Mutating a nanobody against the toxin HicA

The target is HicA from Cyanobacteriota, the toxin of a bacterial toxin-antitoxin pair. Its sequence here, which may be one domain of the protein, is: MSNFPSVKAKDFIKVLEKLSFYLDRQKGSHAIYKDSHGKRVVVPIHSGKDLKQGTLMGMIQDIGIDKETFFELLGK

The binder is a nanobody (VHH) that starts as: EVQLLESGGGEVQPGGSLRLSCAASGFTGSPYIMSWYRQAPGKQREWVSVINDSGVTVYAESVKGRFTISRDNAKNTLYLQMSSLRAEDTAVYYCTSIGKAAGGGGEYHKYWGQGTLVTVKP

Predicted starting complex, target first:
């Protein structure tokens, strides 16, 4: 099993911003981001914690991109 | 069926310019993400640039300022304007798209073209 780079919520949000998502609202520990196409991504906001791999992959899928594209946009 | 067809590759002198095109067909509407990748002989495939369907662009550092990605959503065509070309830009350039296939299940999938060769002569 290949090492999977760790991603925090703030790193994920940087990619969302590159793709022109905006913060629609925050409900407790979850931030809801939307874009102009009606795509919706829920980001768990837990300071300092890495996103769990399954959660990260689901969030990437909600953007509508693949893992390769996500990490290239992240810049790491 | 989804098809991506690249064109515009060829030989060019250092400092020269080329414009690559990629005609996309078979998608529901316009593809969400279109990208250029390249692969030089004996090297790993390298991402070049990406554009979303609203015109937001991101570039690999190695091409920033020299390459411009664009798209024409009415023609479903992706472009890469390359300028100030260098020997290290020699590669097969691949068009990729992430989008929904016409008549598919509405899920996004990634598709690849066959590539077009760009050779920058020494």
């Amino acid at each position: 099993m290949s090492n999977f780079p760790s991603v925090k919520a703030k790193d994920f949000i940087k990619v969302l911003e590159k793709l022109s998502f905006y913060l629609d609202r925050q409900k407790g520990s979850h931030a809801i981001y939307k874009d102009s196409h009606g795509k919706r991504v829920v980001v768990p906001i837990h300071s300092g914690k890495d996103l769990k791999q399954g959660t990260l992959m689901g969030m990437i899928q909600d953007i509508g991109i693949d893992k390769e594209t996500f990490f290239e946009l992240l810049g790491k | 069926e989804v098809q991506l067809l690249e064109s515009g590759g060829g030989e060019v002198q250092p400092g020269g310019s080329l414009r690559l095109s990629c005609a996309a067909s078979g998608f529901t509407g316009s593809p969400y993400i279109m990208s250029w990748y390249r692969q030089a002989p004996g090297k790993q495939r390298e991402w070049v640039s990406v554009i979303n369907d609203s015109g937001v662009t991101v570039y690999a550092e190695s091409v920033k300022g020299r390459f411009t990605i664009s798209r024409d959503n009415a023609k479903n065509t992706l472009y890469l304007q390359m300028s100030s070309l260098r020997a290290e830009d020699t590669a097969v350039y691949y068009c990729t798209s992430i989008g929904k296939a016409a008549g598919g299940g509405g899920e996004y999938h990634k598709y690849w073209g066959q590539g077009t060769l760009v050779t920058v002569k020494p």

The site on HicA mixes hydrophobic residues (L19, I63, I65, L73) with basic ones (K18, K39), a loop histidine (H37) and a largely acidic stretch (D66, E68, T69, E72). Every structure and binding outcome here is a computational prediction, modelled rather than measured. Numbering runs sequentially along each chain and follows no antibody scheme.

In the starting nanobody, CDR1 lies against target I65 and its neighbours, CDR2 reaches target H37 and L73, and CDR3 spans target K39, I65 and D66. Framework residues Y37, R45 and W47 meet the target's glutamates. Each round makes one mutation in the best design so far.

Round 1 is D53T, in CDR2. Versus the starting design, this variant is probably a far weaker binder. D53 hydrogen bonds to target H37 and rests against it, while the threonine variant cannot be placed reliably. A short, neutral, branched side chain may be a poor substitute for a carboxylate beside histidine.

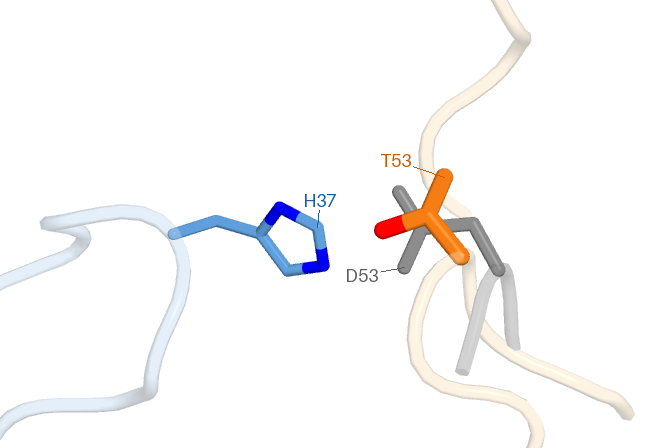
D53T beside target H37, with the old side chain in gray, the new one in orange and the target in blue. Throughout, dashed lines are the polar contacts of just the one model drawn; the text follows the consensus of the predictions, so the two can differ.

Round 2 tries D53Y at the same position. Once it is introduced, the predicted interaction weakens. There is no trustworthy pose to read, but a plausible inference is that the bulky ring cannot reproduce the aspartate's hydrogen bond to target H37.

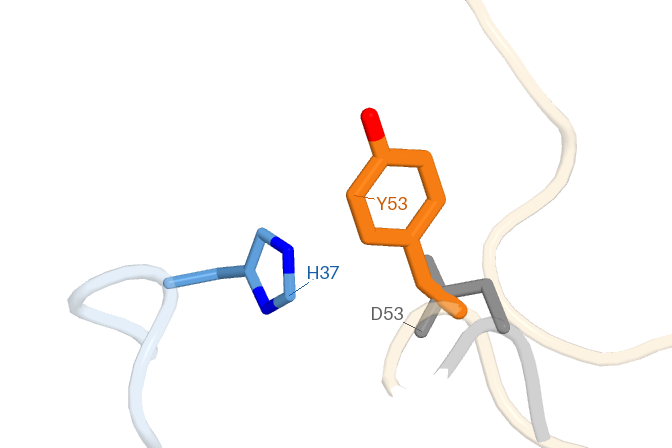
D53Y beside target H37.

Round 3 moves to CDR3 with K110N: a worse binder, by prediction. The lysine forms salt bridges with target D66 and E68 and also leans on D66. The variant's geometry is uncertain, though asparagine is shorter and uncharged, so neither salt bridge could survive.

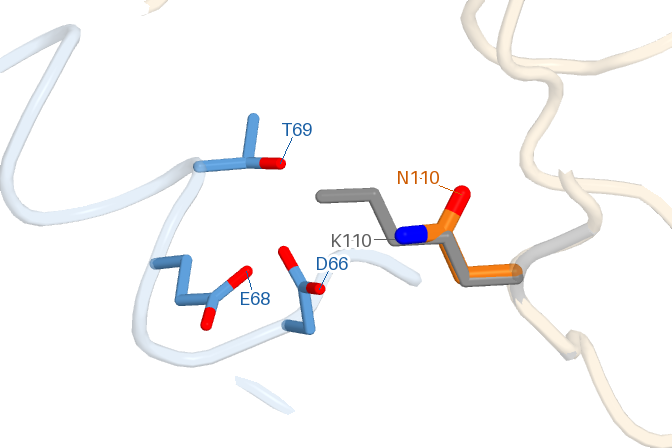
K110N laid onto the earlier design's pose, with target D66, E68 and T69.

Round 4 is Y32V, in CDR1. Against the best design so far, still the start, it is probably the weaker binder. The tyrosine lies across target K39, I63, G64 and I65. The model does not settle on a pose for valine, which is presumably too small to cover that surface.

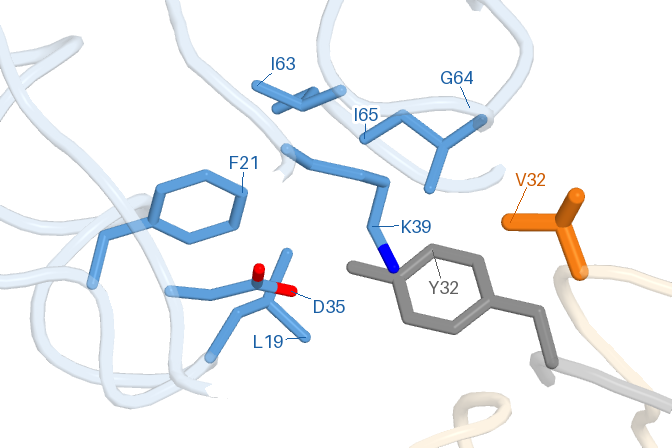
Y32V among target residues including K39, I63, G64 and I65.

Round 5 introduces V56Q in CDR2, and the modelled interaction weakens sharply. V56 only grazes target K18 and S20, and the glutamine variant has no dependable placement. Such sparse contacts do not explain so large a loss.

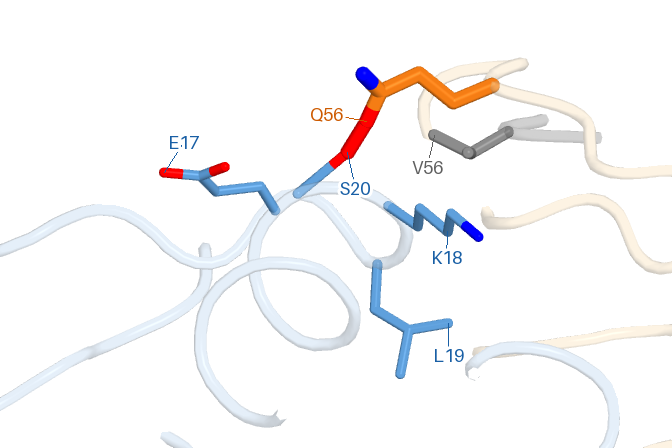
V56Q near target E17, K18, L19 and S20.

Round 6 returns to CDR3 with K110R: a better predicted binder. Arginine keeps the salt bridge to target D66 and adds a hydrogen bond to T69, giving up the lysine's bridge to E68 and its packing against D66. Its broad guanidinium group may suit this spot by serving an acid and a hydroxyl together. Elsewhere, binder Y32 gains a hydrogen bond to target K39, while binder I33 and N52 come to rest on target T69 and L19 respectively. K110R is carried forward.

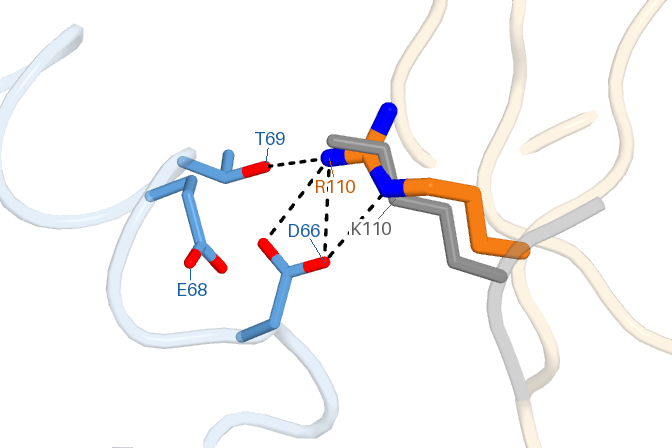
K110R with target D66, E68 and T69.

Round 7 is D53E, in CDR2. Versus the K110R design, this variant is probably much the weaker binder. The aspartate hydrogen bonds to target H37, and the glutamate variant yields no reliable pose. Since the charge is unchanged, the extra methylene may be hard to accommodate among its present neighbours.

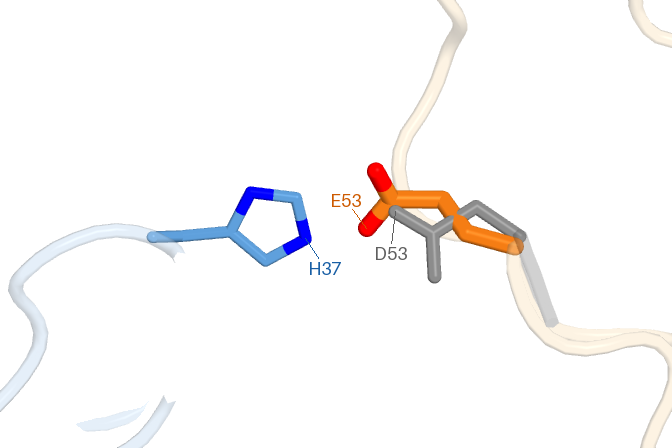
D53E laid onto the earlier design's pose, with target H37.

Round 8 makes N52T, next door in CDR2. With it in place, the computed interaction strengthens. Asparagine hydrogen bonds to the backbone of target K18 and touches L19, whereas threonine keeps only the L19 contact. Binder Y32 also loses its hydrogen bond to target K39. The contacts alone therefore do not account for the gain, although threonine's methyl group may be a better neighbour for leucine. N52T is kept alongside K110R.

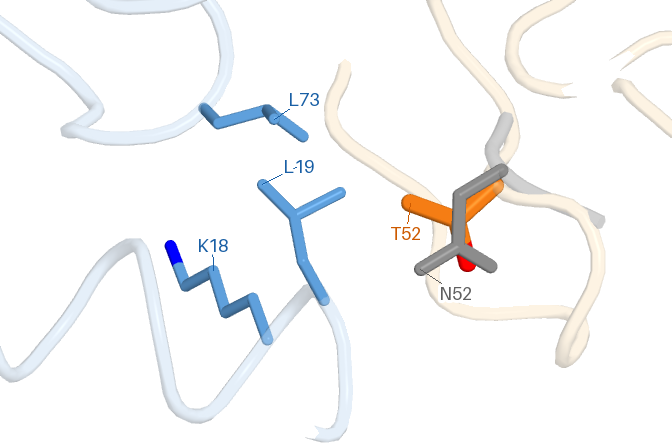
N52T with target K18, L19 and L73.

Round 9 is I33Y, in CDR1: a far worse binder in the model. Isoleucine nestles against target I65 and T69. Where the tyrosine variant would sit is unclear, and a reasonable guess is that the ring crowds a space that fits a compact aliphatic group.

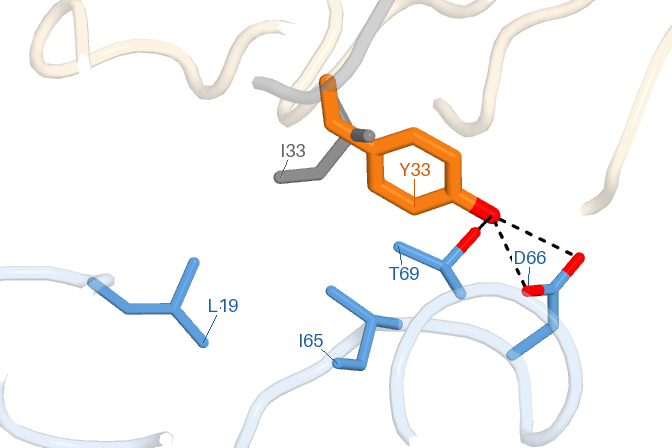
I33Y with target L19, I65, D66 and T69.

Round 10 is S54Y, in CDR2. Compared with the best design so far, it is probably a much weaker binder. By this stage the serine just brushes target K18 and S20. Tyrosine instead hydrogen bonds to target D35 and lies against H37. Those new contacts look attractive and do not explain the loss, though making room for the ring might strain the loop.

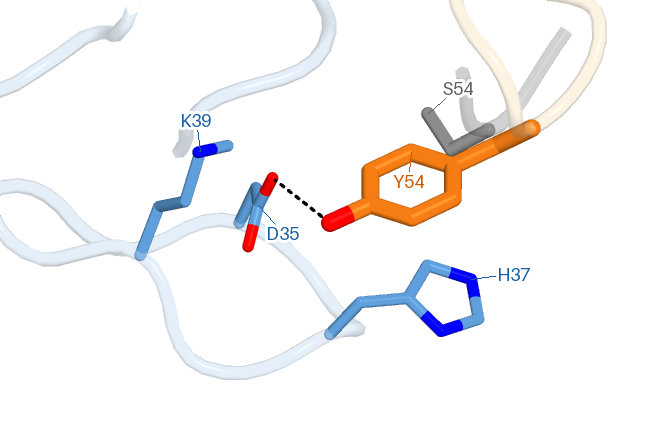
S54Y with target D35, H37 and K39, the old binder laid onto the new pose.

Round 11 repeats V56Q, now with N52T and K110R present. Once it is introduced, the predicted interaction weakens. Valine and glutamine both rest against target K18, so the polar amide gains no hydrogen bond. It may be paying to shed water and lose flexibility with nothing in return.

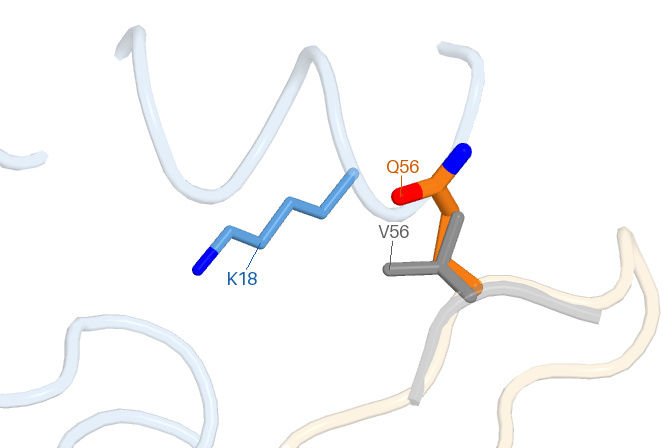
V56Q beside target K18.

Round 12 is V58L, also in CDR2: a far worse predicted binder. Valine sits against target L73, and leucine reaches both L73 and K18. Binder Y32 regains its hydrogen bond to target K39, but binder I33 loses contact with target I65. The longer side chain may nudge the nanobody enough to spoil hydrophobic packing in another loop.

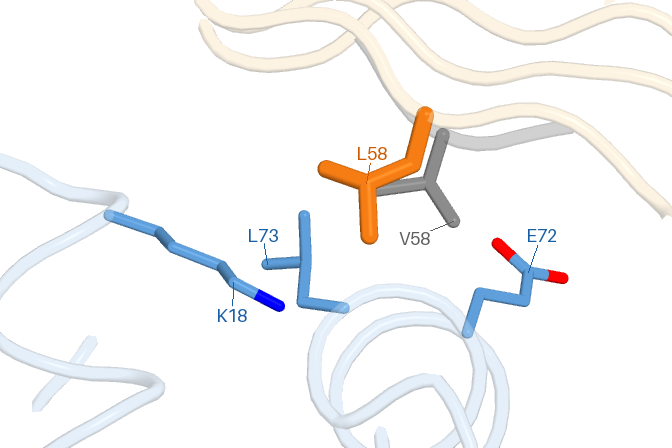
V58L with target K18, E72 and L73.

Round 13 revisits D53E. Versus the best design so far, this variant is probably the stronger binder. Aspartate only hydrogen bonds to target H37, while glutamate keeps that bond and also packs against the histidine. The background differs from round 7 by N52T alone, which suggests that threonine next door lets the longer acid fit, although the uncertain pose in that round leaves the mechanism open. D53E joins N52T and K110R.

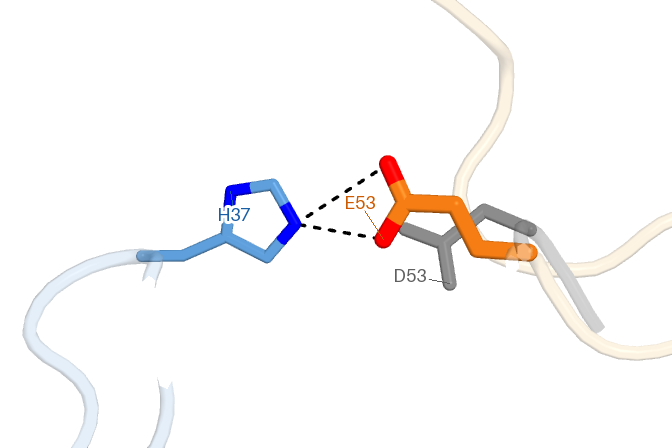
D53E beside target H37.

Round 14 introduces R110N in CDR3, and the modelled interaction weakens greatly. Arginine's salt bridge to target D66 and hydrogen bond to T69 give way to a neutral hydrogen bond to D66. Together with round 3, this suggests that the position needs positive charge, reach or both.

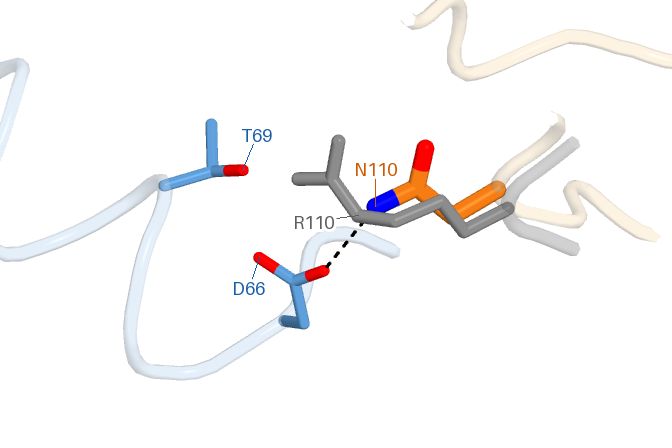
R110N with target D66 and T69.

Round 15 is V56Y, in CDR2: about no change in predicted binding. Tyrosine keeps valine's contact with target K18 and adds a hydrogen bond to it. Meanwhile target L73 trades its contact with binder V50 for one with binder T52. The gains and costs may roughly cancel, and valine stays.

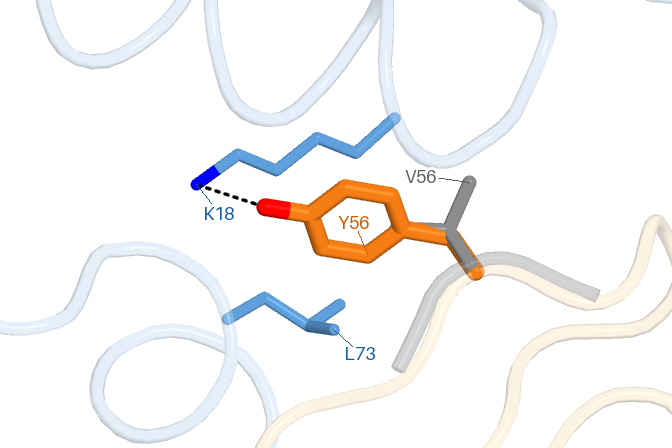
V56Y with target K18 and L73.

Round 16 is V50R, in CDR2. Next to the best design so far, it is probably a far weaker binder. V50 makes a hydrophobic contact with target L73. The arginine variant cannot be positioned with confidence, but a long, charged side chain is likely to fit badly against that leucine.

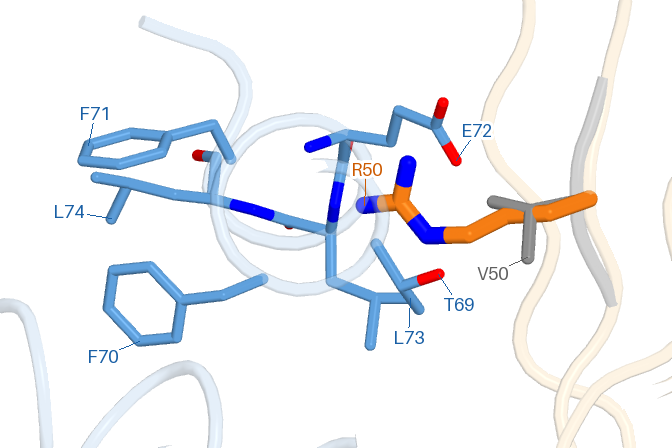
V50R laid onto the earlier design's pose, with target T69 through L74.

Round 17 makes Y108K, in CDR3. Once it is in, the computed interaction weakens markedly. Tyrosine hydrogen bonds to target K39 and lies along K39 and G64. Lysine instead puts a positive charge close to K39, which probably repels it. Binder V56 and I98 pick up contacts with target L19 and D66, but binder Y37 loses its hydrogen bond to target E72, and binder V50 and T52 come away from target L73 and L19.

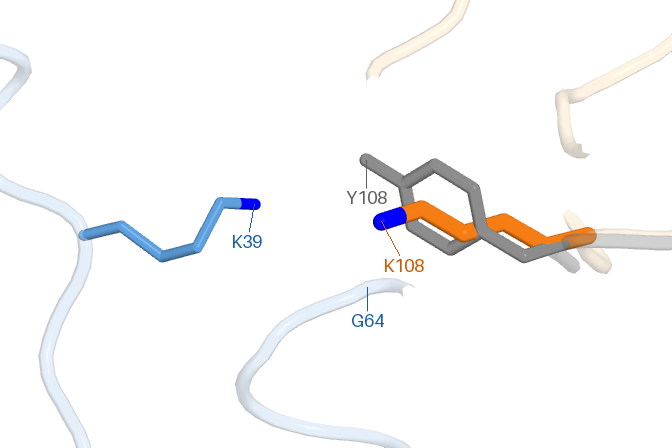
Y108K with target K39 and G64, the old binder laid onto the new pose.

Round 18 is Y32M, in CDR1: a far worse binder, by prediction. In the current design the tyrosine hydrogen bonds to target K39 and covers K39, I63 and I65. Methionine touches only G64 and I65. As with valine, hydrophobicity alone seems unable to replace a broad ring tipped with a hydroxyl.

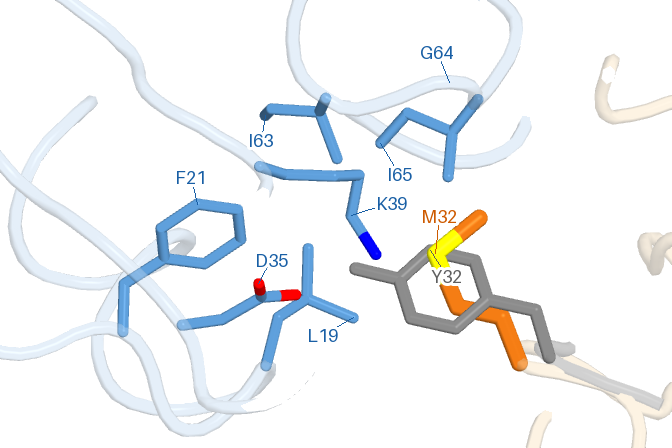
Y32M among target residues including K39, I63, G64 and I65.

The best design overall carries N52T, D53E and K110R, has a confidently modelled interface, and is predicted to bind far better than the start. Its sequence is: EVQLLESGGGEVQPGGSLRLSCAASGFTGSPYIMSWYRQAPGKQREWVSVITESGVTVYAESVKGRFTISRDNAKNTLYLQMSSLRAEDTAVYYCTSIGKAAGGGGEYHRYWGQGTLVTVKP

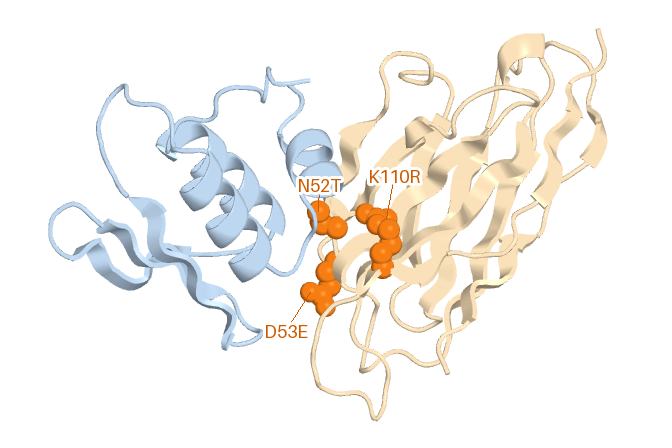
The whole final complex, with the target in pale blue, the binder in pale orange and the side chains from N52T, D53E and K110R as orange spheres.

For this site, the predictions favor tyrosines at binder positions 32 and 108, where each packs against target K39 and hydrogen bonds to it. They favor a long, positive side chain at 110, with arginine ahead of lysine, to engage target D66 and T69. Target H37 is best met by an acid at binder 53, with glutamate preferred when 52 is threonine and aspartate when it is asparagine, so those two positions should be chosen together.

Around these anchors, the models favor compact side chains: binder I33 against target T69, T52 against target L19, and V50 and V58 against target L73. Binder 56 accepts valine or tyrosine beside target K18. Binder I98 on target I65, and framework Y37 and W47 on target E72, are also part of the final interface, although no round tests them.

The predictions argue against extra bulk at binder 33, 50, 54 and 58, glutamine at 56, a neutral residue at 53 or 110, an aliphatic replacement for Y32, and a positive charge facing target K39. They also suggest judging each new contact by how the whole interface responds, since a variant can touch more of HicA and still be expected to bind less well.